Antibody variants against D-aminoacyl-tRNA deacylase

A surface rich in lysine poses a mixed chemical problem: each charged tip favors water or a polar partner, while the hydrocarbon stem beneath it can be buried. This site on D-aminoacyl-tRNA deacylase from Nautilia profundicola is such a surface, largely helical, with acidic, amide and nonpolar side chains among the basic ones. The binder is an antibody Fv. All structures and changes in binding described here are computed, not measured.

Target sequence: MKAVLQRVKHSSVSVEGKLINEINEGLNVLIGFEKDDNDEKLKKMAKKIVSLRIFGERFEKSVADIKGEILLIPNFTIPAITKKGTRPNFQNSMQPSTAKEFYDKMVKELNNYIPTKAGVFGAEMQVEITNNGPVTIILEV

Starting antibody: VH: QITLKESGPTLVKPTQTLTLTCTFSGFSLTFYGVGVSWIRQPPGKALEWLASIWRSGSVNYNPSLKSRLTVTKDTSKNQVVLTMTNMDPVDTATYYCARTYLFYFDYWGQGTLVTVSS VL: DIQMTQSPSSLSTSVGDRVTITCRASQDIEGYFAWYQQKPGKAPKLLIYDASRLESGVASRFSGSGSGTDFTFTISSLQPEDVATYFCQQSDDYTFTFGQGTKLEIK

Predicted starting complex, target first:
Amino acid sequence: MKAVLQRVKHSSVSVEGKLINEINEGLNVLIGFEKDDNDEKLKKMAKKIVSLRIFGERFEKSVADIKGEILLIPNFTIPAITKKGTRPNFQNSMQPSTAKEFYDKMVKELNNYIPTKAGVFGAEMQVEITNNGPVTIILEV
Amino acid sequence: QITLKESGPTLVKPTQTLTLTCTFSGFSLTFYGVGVSWIRQPPGKALEWLASIWRSGSVNYNPSLKSRLTVTKDTSKNQVVLTMTNMDPVDTATYYCARTYLFYFDYWGQGTLVTVSS
Amino acid sequence: DIQMTQSPSSLSTSVGDRVTITCRASQDIEGYFAWYQQKPGKAPKLLIYDASRLESGVASRFSGSGSGTDFTFTISSLQPEDVATYFCQQSDDYTFTFGQGTKLEIK
């Protein structure tokens, strides 16, 4: 399971020009599910997202410490295999119906800890990200 | 002030089902990052985590005890209920409920001693 | 299941002494780790979370350090009110495992 975390002052997701969700200060998280992902990895990733200290002048605060928000965006291309050639390989990506279940579970799991808003699984989305820093971290479990 | 209190029977017979209620105040299970956990301690022994329940109603169980445990909540009453089936004398312990903030137990009830004997 | 090995099992020392207690995890738990104090007949009290962060209202003579598998708890100058059993706890794998405890007494 792979995630790209970006520290934001504001982030939003729209579909066909209509605003779906937005957050203020917090994390924009692009999440990609892999074939071998399971509930244990899902919970571990949620814990890492909530606990990662990338806020404050010395990176001493997590998104929980600042009482921030999470915008969780499903992104099936994140697990792409890119080491060979110039065409991404998606054979490691989880099947769409299962990936939707994992996405819904991740939104629920994160909402136990931090206010978490969702994108639209399977839609073409416009994601606006005002990266604050910039600060971008790639997490793998 | 954050408080938790355990209530229920203090004596059960082997094979019986234990039901304990945690009543809490000063916080709500609607709060982000907040859960309620059950932890037990046999006399003179280590603490053992049993389960945690979260705002969504999802429950994490100790895998070694999962088949015997059920945890439910009543958010409007600020109550969490532990049910533990097939009690045995080795289950004699003080049972605590505690507030779980993120990954740690920051407020504890006083505990209730449950004795399992014939 | 992550096992926590705590040592020593008991310790007797004098007021004003430095106290050191260690805890070892059976696998790398990064910094997902806490220390608790339990006085006789009382519930545990959280002292240190995230391996090294003091809980609000906890005296500065208490400290924690470590990461990965090896963790240390220190009382810089033992006070009479510090007589208690001390427990370590891991929270890495969404389960929670405690050490067996260290009983601290004053000579």

The prefixes H: and L: mark the antibody's heavy and light chains, and residues without a prefix belong to the target. Numbering runs sequentially along each chain instead of following an antibody scheme. Each variant is made from, and compared with, the best design so far, called the template.

Does the L:Y94E variant lose affinity for the target? Yes, predicted affinity is lost. In CDR-L3, the tyrosine lies against E40 and K43. Glutamate stays against K43 and forms a salt bridge with it, but gives up E40, and several contacts shift elsewhere. The new charge pair may not repay the loss of the ring, especially near the acidic E40. The template keeps tyrosine.

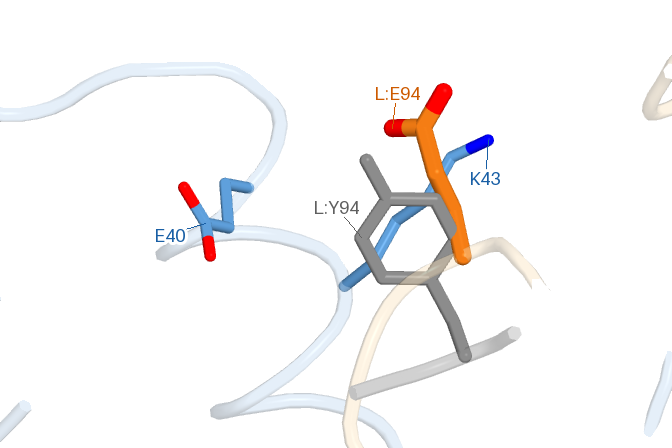
L:Y94E, with the old side chain in gray, the new one in orange, and target E40 and K43 in blue. Throughout, dashed lines are the polar contacts of just the one model drawn; the text counts only contacts that most of the models share.

Will H:F31S with H:N60E let the antibody engage the target more strongly? No, about as strongly in the model. Neither side chain at H:31, in CDR-H1, makes lasting contact. In CDR-H2, H:N60 only grazes K43, whereas glutamate forms a salt bridge with it. Meanwhile L:D50 loses its packing against target R53. Neither replacement is kept.

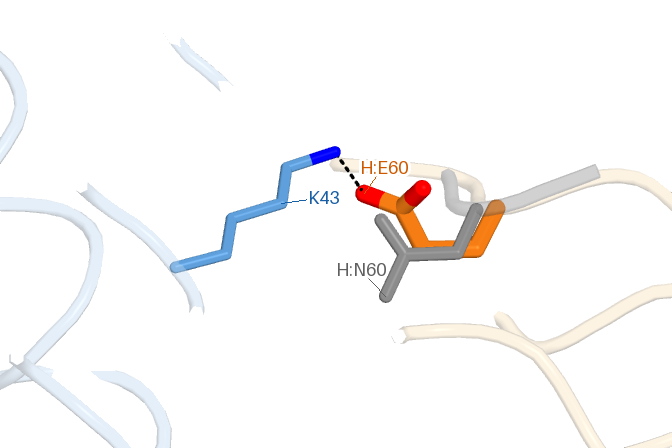
H:N60E beside target K43.

What are H:W54S and H:F103V together likely to do to binding? Likely diminish it greatly. The tryptophan rests against N112 and Y113, and the CDR-H3 phenylalanine against K47 and Y113. The variant cannot be placed reliably on the target, so its contacts are unknown. Stripping aromatic surface from around Y113 is a plausible cause, though neither replacement can be blamed individually. Both are dropped.

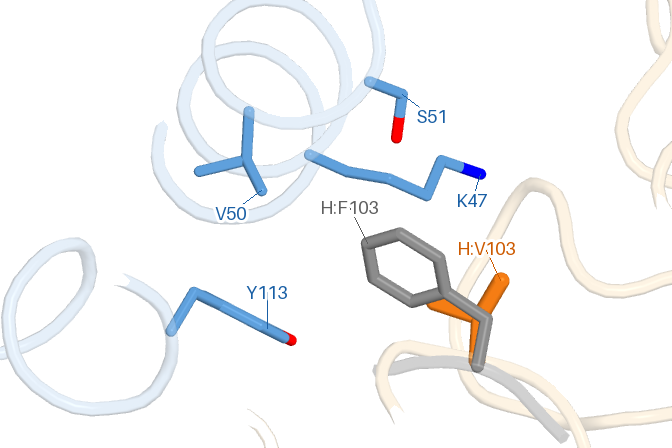
H:F103V with target K47, V50, S51 and Y113.

Does the variant combining H:N60E and L:S91A lose affinity? Yes, it is predicted to. Glutamate packs against K43 and pairs with its charge. Alanine at L:91 preserves the hydrogen bond to K47, which uses the antibody backbone. L:Y94 gains contact with K47, while L:D50 no longer packs against target R53. These contacts do not readily explain the decline, and the template stands.

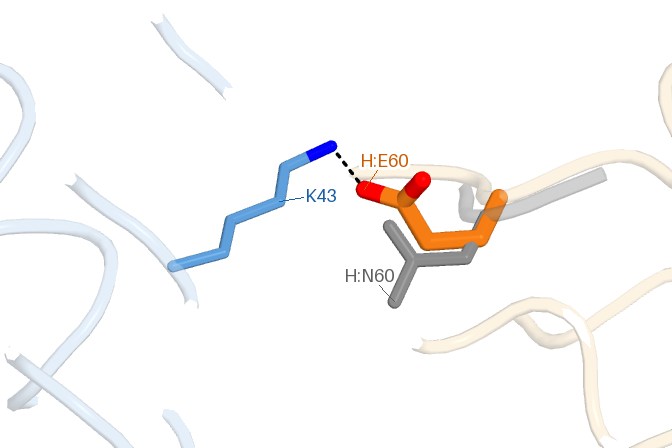
H:N60E and target K43.

Will H:V34I, L:G31D and L:S91A strengthen the antibody's hold? No, computed binding is about the same. Either residue at H:34 merely brushes N112. Aspartate at L:31, in CDR-L1, forms a salt bridge with target R53 where glycine had no stable contact. The L:91 backbone bond persists, and L:Y94 picks up contacts with K47 and Y113. Despite these additions, the template is unchanged.

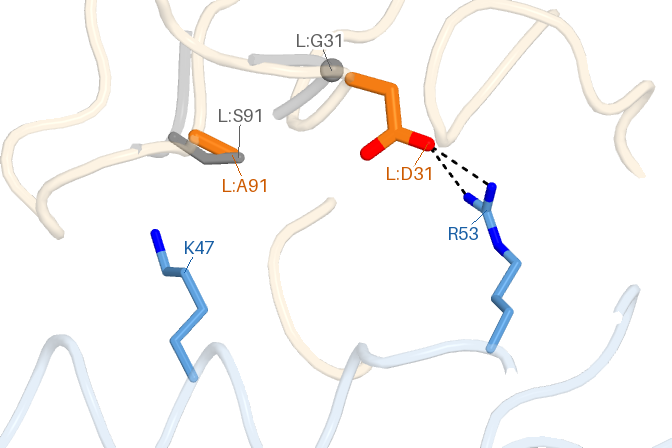
L:S91A and L:G31D with target K47 and R53.

What's H:N60E alone likely to do to binding? Likely diminish it sharply. The asparagine's glancing contact with K43 has no counterpart to examine, because no dependable bound arrangement emerges. Why glutamate fares so much worse alone than in company is unclear, which is reason to treat its earlier salt bridge cautiously. Asparagine stays.

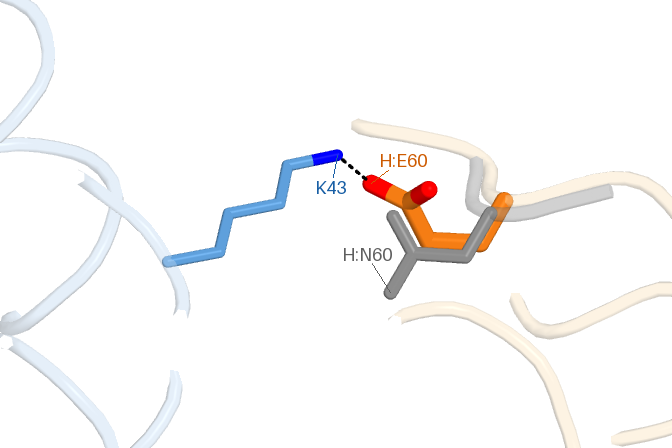
The H:N60E replacement, shown with target K43.

Does the H:W54Y variant lose affinity for the target? No, it gains predicted affinity. Tyrosine lies against N112 and Y113 just as tryptophan does, so the contacts alone do not account for the gain. Perhaps a smaller ring with a polar tip fits better beside that amide and phenol. This variant becomes the template.

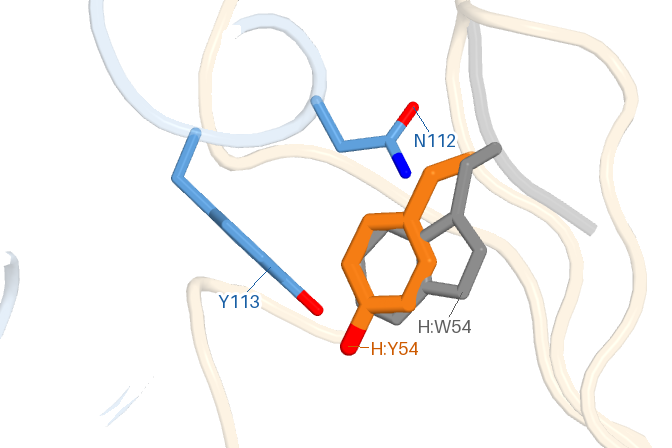
H:W54Y with target N112 and Y113.

Will L:D92E let the antibody engage the target more strongly? No, it is expected to bind about as strongly. In the current template, this CDR-L3 aspartate forms a salt bridge with K44 and a backbone hydrogen bond to K47. Glutamate does the same, suggesting that the extra length is tolerated. Elsewhere, L:Y32 gains a hydrogen bond to S51, and L:R53 loses packing against target R53. Aspartate is retained.

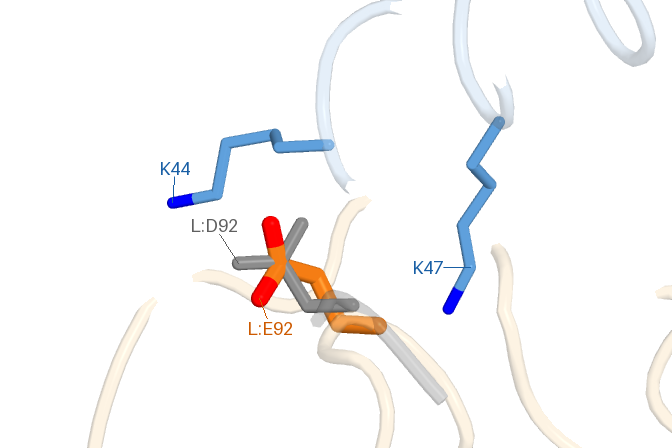
L:D92E with target K44 and K47.

What are L:I29V and L:G31D likely to do to binding? Likely very little. Position L:29 makes no consistent contact before or after. The new aspartate again pairs with target R53, but L:D93 now sits near the like-charged E40. That repulsion, or the cost of drawing water away from charged groups, may offset the attraction. Neither replacement is adopted.

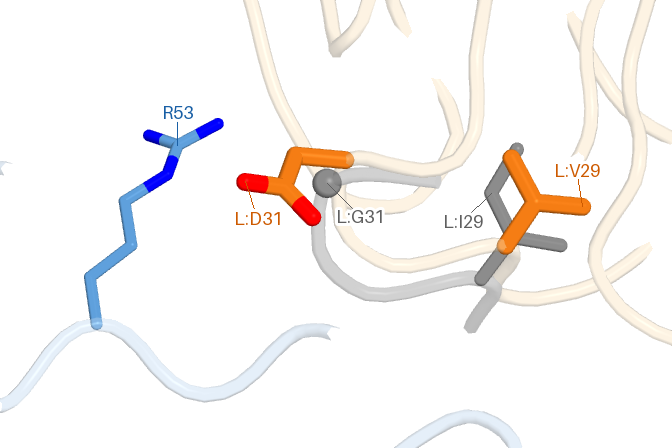
L:G31D and L:I29V with target R53.

Does the variant carrying L:G31D, L:F33L and L:S91A lose affinity? No, it shows a slight predicted gain. The aspartate reaches target R53 and the alanine keeps the backbone bond to K47, although L:R53 loses its salt bridge with D65 and L:Y94 parts from E40. Neither residue at L:33 steadily touches the target, so any effect there is probably indirect. No single replacement can take the credit, and all three enter the template.

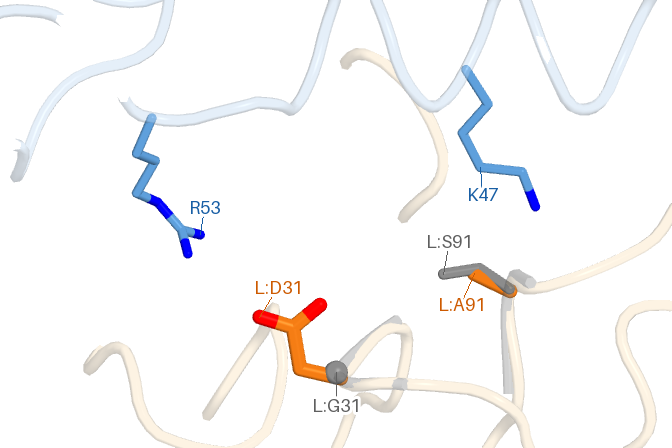
L:S91A and L:G31D beside target K47 and R53.

Will H:F103Y with L:A91W make the antibody bind more strongly? No, far less strongly, by prediction. In the template, H:F103 packs against K47 and Y113, and the backbone of L:A91 bonds to the same lysine. Both replacements add bulk and may crowd this spot, but there is no trustworthy model of the complex to confirm that or to separate their effects. Both are discarded.

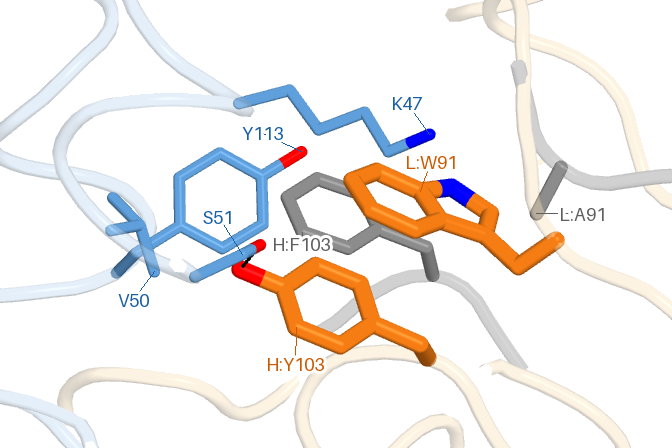
H:F103Y and L:A91W with target K47, V50, S51 and Y113.

What are H:N60D and L:T95P likely to do to binding? Likely enhance it slightly. In this template H:N60 hydrogen-bonds to K43, and aspartate turns that into a salt bridge without glutamate's extra length. Position L:95 has no regular target contact either way, though proline may stiffen CDR-L3. Either or both could be responsible, and the pair is carried forward.

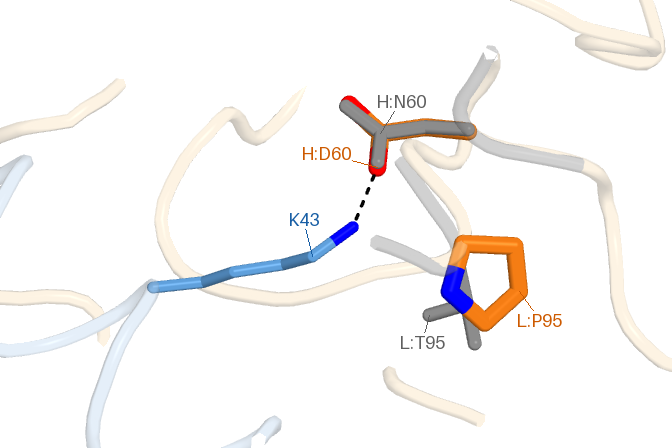
H:N60D and L:T95P with target K43.

Does the H:Y101V variant lose affinity for the target? Yes, modelled affinity falls. This CDR-H3 tyrosine only skims A64, and valine loses even that. Other contacts shift too, with the backbone bond from L:D92 moving from K47 to K44, so the ring may help position neighboring loops. The template retains tyrosine.

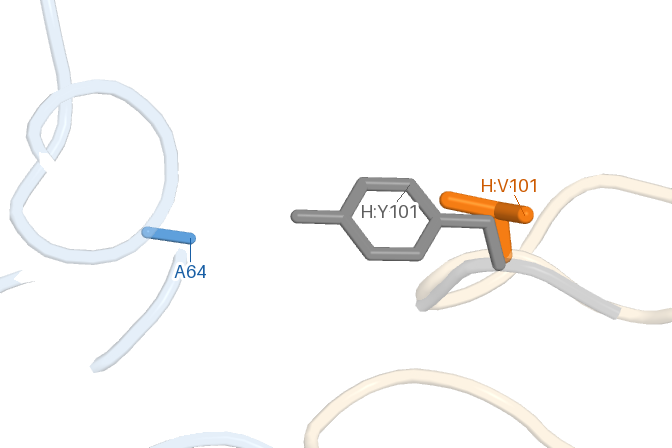
H:Y101V with target A64.

Will H:Y32F, L:Y32Q and L:Y94D let the antibody engage the target more strongly? No, the prediction is weaker binding. Phenylalanine at H:32 preserves the packing against N111, Y113, I114 and P115. Glutamine at L:32, however, hardly reaches K47 and S51, and aspartate at L:94 hardly reaches K43, all residues that the tyrosines lay against. Some packing elsewhere also disappears. The lost light-chain rings are plausible causes, though this variant isolates neither. The template stands.

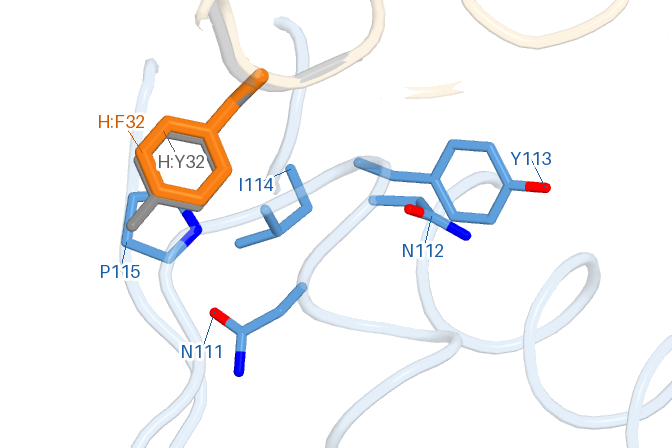
H:Y32F with target N111, N112, Y113, I114 and P115.

The best design overall carries H:W54Y, H:N60D, L:G31D, L:F33L, L:S91A and L:T95P. It is predicted to bind far better than the starting antibody, and its interface is modelled with confidence.

Final antibody: VH: QITLKESGPTLVKPTQTLTLTCTFSGFSLTFYGVGVSWIRQPPGKALEWLASIYRSGSVDYNPSLKSRLTVTKDTSKNQVVLTMTNMDPVDTATYYCARTYLFYFDYWGQGTLVTVSS VL: DIQMTQSPSSLSTSVGDRVTITCRASQDIEDYLAWYQQKPGKAPKLLIYDASRLESGVASRFSGSGSGTDFTFTISSLQPEDVATYFCQQADDYPFTFGQGTKLEIK

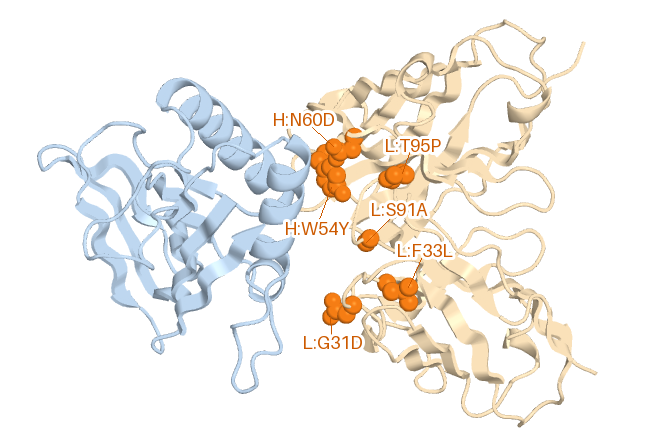
The whole final complex, with the target in pale blue, the antibody in pale orange, and side chains that differ from the start as orange spheres.

Around target N112 and Y113, the predictions favor aromatic and nonpolar packing from H:Y32, H:Y54, H:L102 and H:F103, flanked by hydrogen bonds from H:G33, H:R55 and H:S56. Tyrosine over tryptophan at H:54 is the only gain traced to a single replacement.

Along the basic patch, they favor acids alongside rings. H:D60 meets K43, L:D92 meets K44 and K47, L:E30 meets K48, and L:D31 and L:D50 meet target R53, while L:Y32 and L:Y94 lie against lysines. A small residue suits L:91, which bonds through its backbone. The predictions discourage glutamate at H:60, acids at L:94, valine at H:101, shrinking H:54 and H:103 together, and enlarging H:103 and L:91 together. An added salt bridge does not by itself assure better predicted binding here, particularly when it costs an aromatic contact.